# Editing a nanobody against a DUF6292 domain-containing protein

Target, a DUF6292 domain-containing protein from Pseudonocardiaceae: MDADTTDDLSRGLAAYVHAVAKALDVPVEGTTCEVSDTATAYLALATRLANYPDHDLMLVWSEQHGWEAAVETEPGVVTEVIAYFGDEPLPEPGQVLAFVRAIVEGRHWGGSRPTFSTVDNRRELAARSSRYITGRDSDT

Starting nanobody and first baseline, numbered sequentially along the chain: QVQLVESGGGLVQAGGSLRLSCAASGFTSSILATYWYRQAPGKEREWVAAIAANIDWTEYADSVKGRFTISRDNAKNTVYLQMNSLKPEDTAVYYCYVLSRGVYWGQGTQVTVSA

Computed backbone of the complex, before any changes:
């Protein structure tokens, strides 16, 4: 039972993350997506912040908190979260672009870190993310 | 050297149309999105419209929805703002703004809409 929902979310989330990556010009090699006991994703951005000029900007997604922007302050290990997207776990890719723009401008974005339920939401996340799956099937 | 050159501004009667252009050159990193902002005399600069470079996505400020259309021509590295049904309150300097590795502003083009 739970395996079918996990598989559906894995496909939908991967497609969603790739749509966001395409909007941000992130190649597949710069993305990571994993669905297990938790669902997470990661995008390595080429865009840099003026106050962290030597550090990579990243977007991190989790089913619990949605999108977060972070910088890697020590290679490979240390990250610092600098902003939270907010109340929407699956914003459109263009909304994620707007989030990155605000961060690059140094503007305050949103409020506190959101917390989404991880127990009952996977079916809804799978359904919402499925619209990003390419090769749309219209009865074939 | 990065350049953003706006053009297409001018004087137009209320109800008229103008098409602004933002030509981009010299970018070594990918352009992710282009935005139009405007600034009326004595007011803060405000966002008008956005277009993504890599996906089919546009967004508009409520004040211009249905009247303005943003589009792009990737072959010319140019973004356009088609402004229809212009009103005197649309009078402003219009700025192109590009998100890439960092942010880049154009110099602006004046739009004046007479009653």
């Amino acid at each position: 039972m739970d395996a079918d929902t996990t598989d559906d979310l894995s496909r939908g989330l991967a497609a969603y993350v790739h749509a966001v990556a395409k909007a941000l010009d992130v190649p597949v090699e710069g993305t990571t997506c994993e669905v297990s006991d938790t669902a997470t994703a990661y995008l390595a951005l080429a865009t840099r912040l003026a106050n962290y000029p030597d550090h990579d900007l990243m977007l991190v997604w989790s089913e619990q908190h949605g999108w977060e922007a972070a910088v890697e302050t020590e290679p490979g290990v240390v990250t610092e979260v600098i902003a939270y997207f907010g109340d929407e776990p699956l914003p459109e890719p263009g909304q994620v672009l707007a989030f990155v723009r605000a961060i690059v401008e140094g503007r305050h974005w949103g409020g506190s870190r959101p917390t989404f339920s991880t127990v009952d939401n996977r079916r809804e996340l799978a359904a919402r993310s499925s619209r990003y799956i390419t090769g749309r099937d219209s009865d074939t | 050297q990065v350049q953003l050159v706006e053009s297409g501004g001018g004087l137009v009667q209320a109800g008229g149309s103008l098409r602004l252009s933002c030509a981009a050159s010299g970018f070594t990193s990918s352009i992710l999105a282009t935005y139009w902002y405007r600034q009326a005399p004595g007011k803060e600069r405000e966002w008008v419209a956005a277009i993504a470079a890599n996906i089919d996505w546009t967004e508009y400020a409520d004040s211009v929805k249905g009247r303005f259309t943003i589009s792009r021509d990737n072959a010319k590295n140019t973004v356009y703002l088609q402004m229809n049904s212009l009103k005197p309150e649309d009078t402003a300097v219009y700025y192109c703004y590009v998100l890439s590795r960092g942010v880049y502003w154009g110099q602006g083009t004046q739009v004046t809409v007479s009653a």

Every structure and binding outcome described here is a computational prediction, not a measurement.

## Trial 1: S30->G + R101->W + V103->N

The binder's S30, in CDR1, hydrogen-bonds to target D25. In CDR3, its R101 makes a backbone hydrogen bond with target R48, bringing two positive charges close, and its V103 rests against target V104. Is this variant a predicted upgrade or downgrade?

Prediction: An upgrade, and the new baseline. W101 lies against target L45, T47, V100 and V104, while G30 only grazes target D25 and N103 target E105. Binder L32 picks up target L97, and binder S100 loses its hydrogen bond to the target at T47. Covering a largely hydrophobic patch while removing a repulsion plausibly helps, but no edit is tested alone.

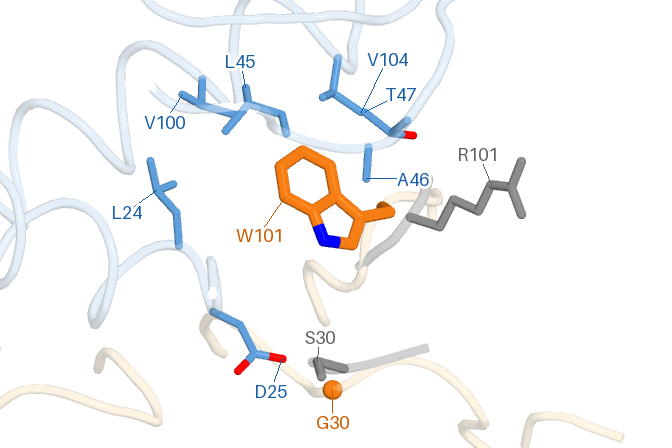
R101->W and S30->G, with old side chains gray, new ones orange and target residues blue, including D25, L45, T47, V100 and V104. Throughout, dashed lines are the polar contacts of just the one model drawn; the text follows the consensus of the predictions, so the two can differ.

## Trial 2: I55->T

The binder's I55, in CDR2, sits against target K22, A23 and P93. Does modelled binding survive I55->T intact?

Prediction: No, it weakens sharply, and the baseline stands. The variant has no reliable placement on the target. Threonine is branched like isoleucine but smaller and polar, so it probably fits this mostly nonpolar spot poorly.

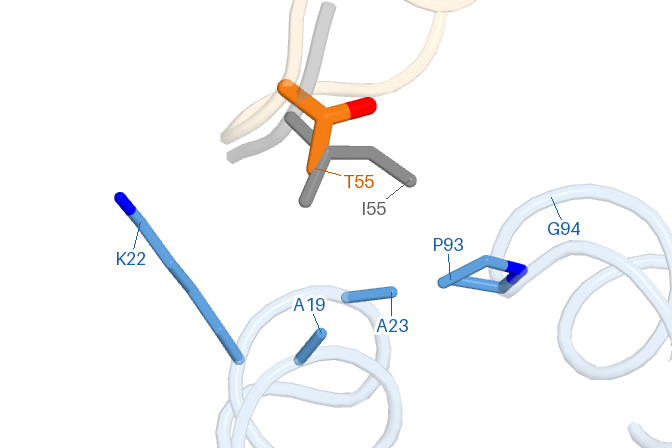
I55->T laid onto the baseline pose, near target K22, A23 and P93.

## Trial 3: Y97->D

The binder's Y97, at the base of CDR3, leans on target R101 and hydrogen-bonds to target E105. Does the edit cost us any predicted binding?

Prediction: Yes, binding is lost, so Y97 stays. D97 forms a salt bridge with target R101 but also sits near the negative E105. The pose shifts, separating binder L32 from target L97 and binder N54 from target K22. A neutral tyrosine seems to serve these oppositely charged neighbors better than an acid does.

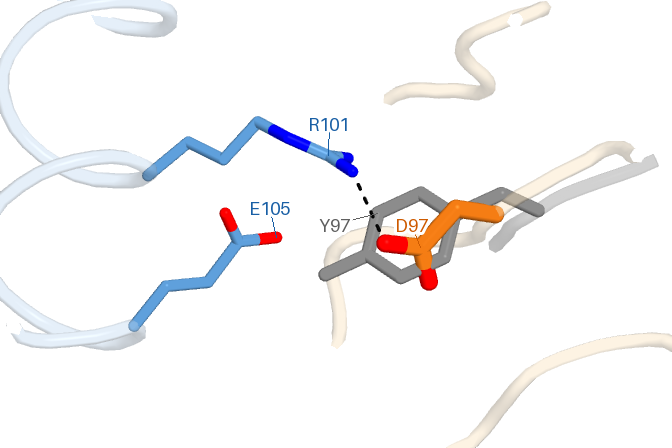
Y97->D beside target R101 and E105.

## Trial 4: G30->F

The binder's G30 makes only a glancing contact with target D25. Is computed binding diminished in the G30->F variant?

Prediction: Yes, greatly, and the edit is dropped. No convincing complex emerges. A bulky hydrophobic ring is probably a poor neighbor for the charged aspartate and may crowd the loop.

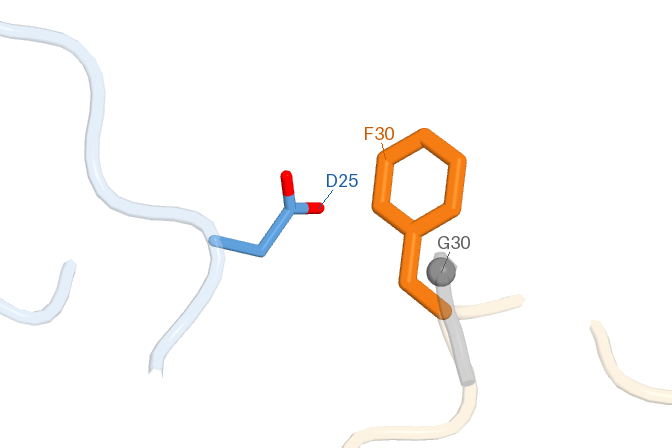
G30->F beside target D25.

## Trial 5: L32->I + N54->K + W101->R

The binder's L32, in CDR1, contacts target L24 and L97, and its N54, in CDR2, meets target K22. Its W101 covers target L45, T47, V100 and V104. Is this variant expected to bind more strongly or more weakly than the baseline?

Prediction: Far more weakly, and all three edits are discarded. The pose is uncertain, and the blame cannot be divided. Arginine gives up the aromatic cover, lysine may repel target K22, and isoleucine changes a hydrophobic contact's shape.

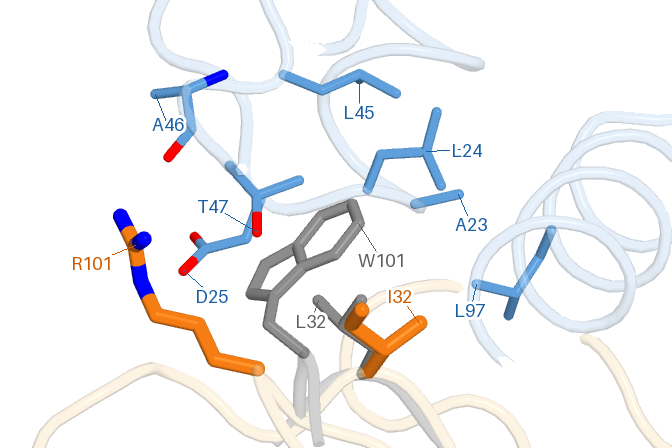
W101->R and L32->I laid onto the baseline pose, near target L24, L45, T47 and L97.

## Trial 6: A33->V + A52->Y + W57->Y

The binder's A33, in CDR1, touches target L97, which its A52, in CDR2, just brushes. Its W57, also in CDR2, lies on target G94. For modelled binding, is this an upgrade or a downgrade?

Prediction: A large downgrade, leaving the baseline unchanged. The binder finds no dependable position. Enlarging both alanines may overfill the space around target L97, or tyrosine may cover G94 less well than tryptophan.

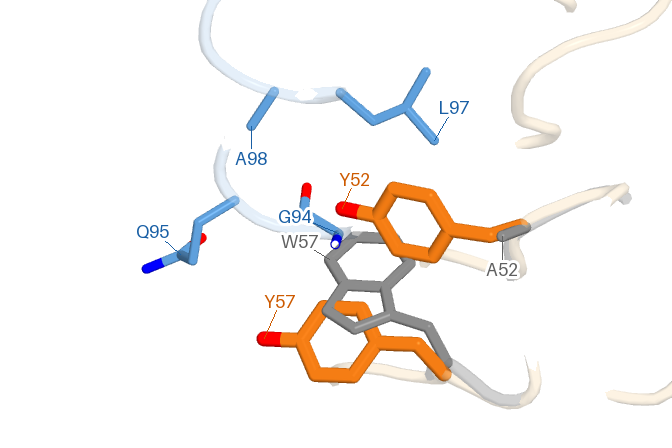
A52->Y and W57->Y laid onto the baseline pose, near target G94 and L97.

## Trial 7: G30->S

With no side chain, the binder's G30 hardly reaches target D25. Does predicted binding survive a return to serine?

Prediction: Yes, and it improves, making this the baseline. S30 again rests on target D25 and hydrogen-bonds to it, although binder L32 loses touch with target L97. A small hydroxyl appears well matched to the carboxylate. This suggests that the gain in trial 1 comes from W101, N103 or both, despite the glycine.

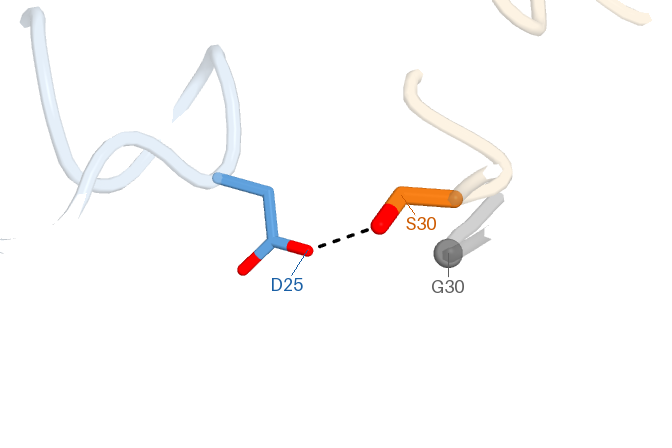
G30->S beside target D25.

## Trial 8: S30->M

The binder's S30 lies against target D25 and shares a hydrogen bond with it. Does methionine here cost any computed binding?

Prediction: Yes, a great deal, so serine is kept. The complex cannot be modelled with confidence. Since glycine loses the same hydrogen bond yet retains a pose, nonpolar bulk is the likelier problem, as with phenylalanine.

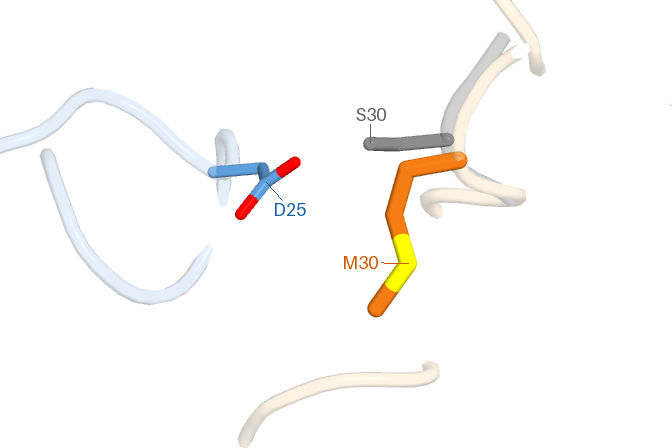
S30->M beside target D25.

## Trial 9: W57->F + L99->R + G102->R

The binder's W57 covers target G94. In CDR3, its L99 nestles against target R101 and V104, and its G102 skims target V104. Is expected binding diminished in this variant?

Prediction: Yes, severely, and none of the edits is kept. No trustworthy pose remains. The new arginines could be repelled by target R101 or sit badly against V104, and the smaller ring at binder position 57 may also contribute.

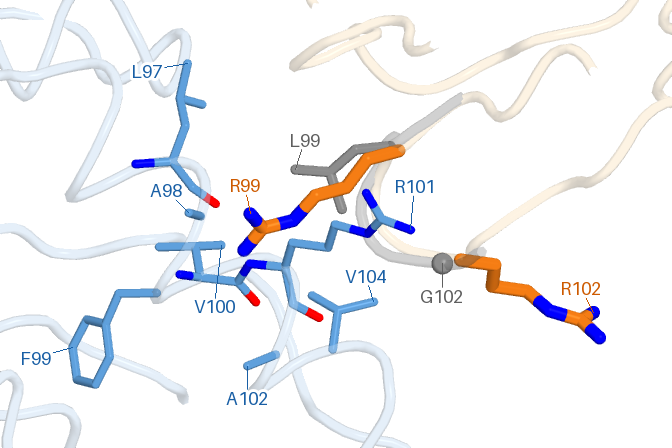
L99->R and G102->R laid onto the baseline pose, near target V100, R101 and V104.

## Trial 10: A33->V + Y35->W + Y97->E

The binder's A33 now lightly touches target L97. Its Y35, in CDR1, and Y97 both press on target R101, and Y97 hydrogen-bonds to target R101 and E105. Is the variant a stronger or weaker predicted binder than the baseline?

Prediction: Much weaker, so the baseline holds. The binder's placement is doubtful. Glutamate may repel target E105, echoing trial 3, but the larger side chains at binder positions 33 and 35 could also interfere.

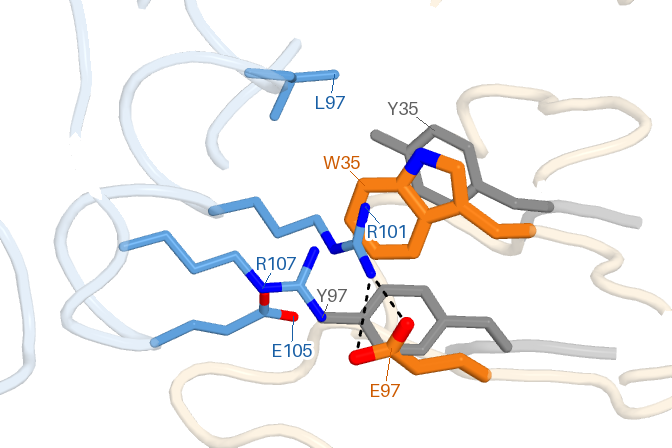
Y97->E and Y35->W near target L97, R101 and E105.

## Trial 11: L32->I

In this baseline, the binder's L32 rests on target L24. Is swapping it for its isomer a computed upgrade or downgrade?

Prediction: A steep downgrade, and leucine stays. No reliable pose is found. Isoleucine is similarly hydrophobic but branches closer to the backbone, so shape probably matters here. This edit alone might account for trial 5.

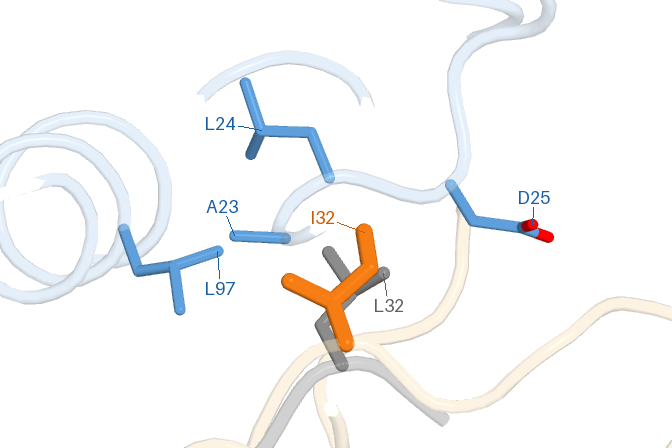
L32->I near target A23, L24, D25 and L97.

## Trial 12: G102->A

The binder's G102 sits at the fringe of target V104. Does modelled binding survive an added methyl group intact?

Prediction: No, it falls a long way, and glycine is retained. A102 makes no consistent target contact, and binder L99 loses its hold on target V104. Glycine may permit a backbone turn or close approach that CDR3 needs to position its other residues.

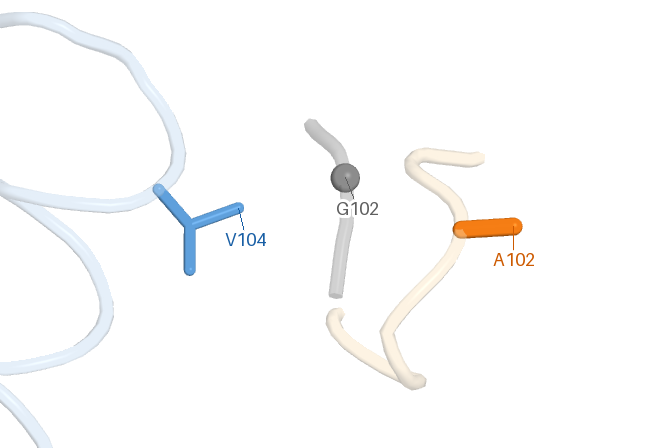
G102->A beside target V104.

## Trial 13: I55->V + W101->R + N103->V

The binder's I55 contacts target K22, A23 and P93, its W101 spans target L45, T47, V100 and V104, and its N103 now lies against target E105. Do these edits cost any expected binding?

Prediction: Yes, the loss is large, and the baseline is unchanged. No credible complex forms in the model. Two edits restore the starting CDR3, presumably undoing the earlier gain. The starting design does have a pose, so shortening I55 may add to the damage.

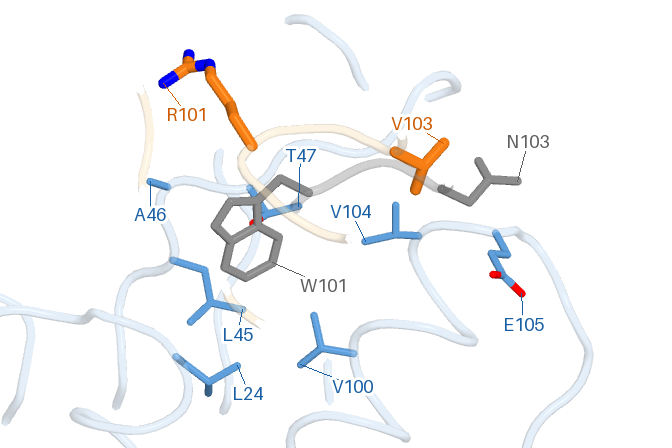
W101->R and N103->V near target L45, T47, V100, V104 and E105.

## Trial 14: L32->Y

The binder's L32 makes a leucine-to-leucine contact with target L24. Is predicted binding diminished with tyrosine in its place?

Prediction: Yes, heavily, so the edit is set aside. The pose is again unreliable. With both an isomer and a larger ring faring badly, the site appears to favor leucine's particular shape.

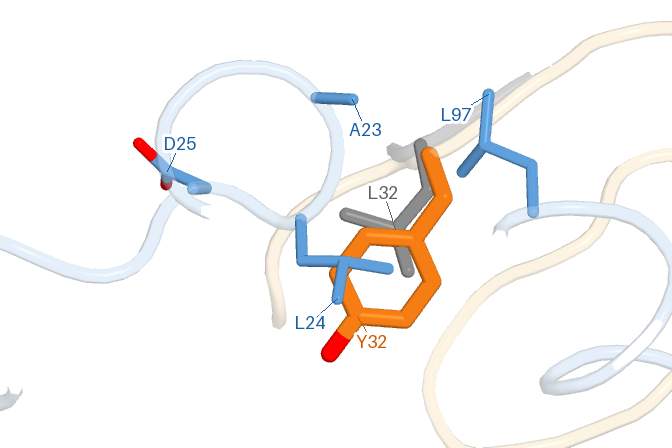
L32->Y laid onto the baseline pose, near target L24 and L97.

## Trial 15: L99->D

The binder's L99 touches both R101 and V104 of the target. Is the L99->D variant modelled as stronger or weaker than the baseline?

Prediction: Far weaker, and L99 remains. D99 stays against target R101 and forms a salt bridge with it, but no longer reaches V104. Binder L32 regains target L97 and binder N54 hydrogen-bonds to the backbone of target K22, while the binder's framework Y37 stops packing against target R101. The new contacts probably cannot repay the lost hydrophobic fit and the cost of partly burying a charge.

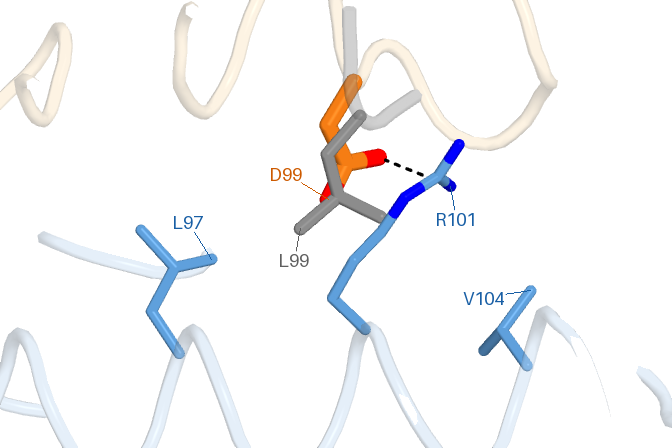
L99->D near target L97, R101 and V104.

## Trial 16: N103->Q

The binder's N103 rests against target E105. For predicted binding, is a longer amide an upgrade or a downgrade?

Prediction: An upgrade, which becomes the baseline. Q103 also rests against target E105, and binder Y37 gives up its packing against target R101. Extra reach may help the amide fit, but the contacts do not explain the gain.

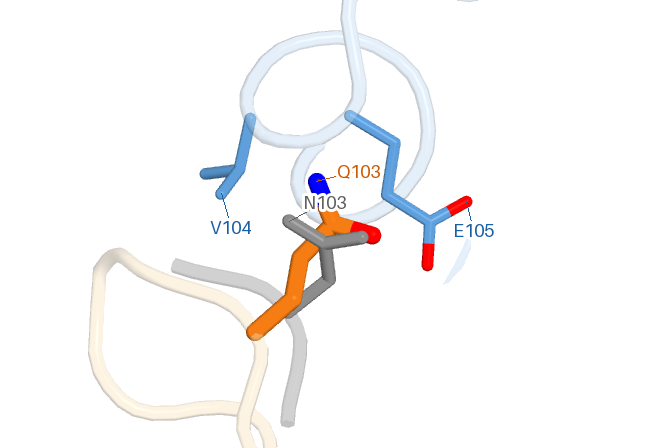
N103->Q near target V104 and E105.

## Trial 17: L32->V + I55->L + Y97->N

The binder's L32 now touches target L24 and L97, and its I55 meets target K22, A23 and P93. Its Y97 leans on target R101 and hydrogen-bonds to target E105. Does computed binding survive these edits intact?

Prediction: No, it weakens drastically, and the baseline stands. The variant cannot be placed with any certainty. Each edit shrinks or reshapes a side chain at a position already sensitive to change, so any of them could be responsible.

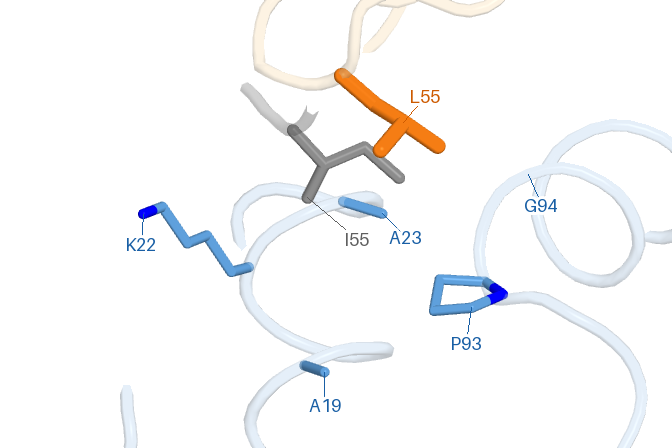
I55->L near target K22, A23 and P93.

## The final design

The best design comes from trial 16. It differs from the start by R101->W + V103->Q, is predicted to bind far better, and has a confidently modelled interface.

Final sequence: QVQLVESGGGLVQAGGSLRLSCAASGFTSSILATYWYRQAPGKEREWVAAIAANIDWTEYADSVKGRFTISRDNAKNTVYLQMNSLKPEDTAVYYCYVLSWGQYWGQGTQVTVSA

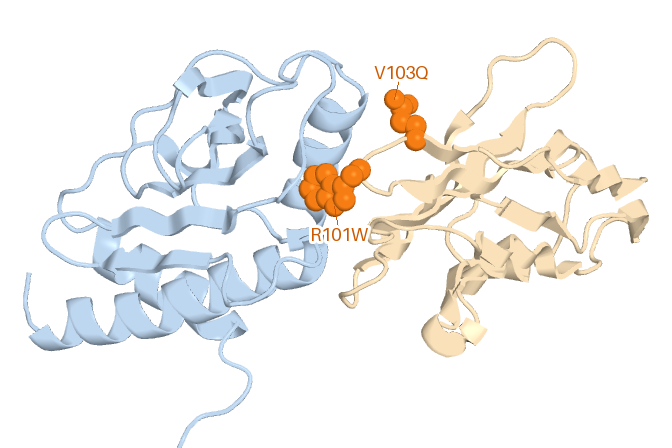
The whole final complex, with the target pale blue, the binder pale orange and side chains that differ from the start as orange spheres.

## What this target wants

The predictions favor closely fitted hydrophobic side chains on the binder. These are tryptophan at 101 over target L45, T47, V100 and V104, leucine at 99 against target R101 and V104, leucine at 32 against target L24 and L97, and isoleucine at 55 against target K22, A23 and P93. Binder W57 covers target G94, although neither it nor W101 is ever changed alone.

Opposite the target's charged residues, the predictions favor neutral polar partners. Binder S30 hydrogen-bonds to target D25, binder Y35, Y37 and Y97 engage target R101, and binder Y97 and Q103 meet target E105.

On the binder, the models argue against acids at 97 or 99, even when they form salt bridges, and against bulky nonpolar groups at 30. They also disfavor changes as modest as L32->I, I55->T and G102->A, suggesting that exact shape matters alongside chemistry.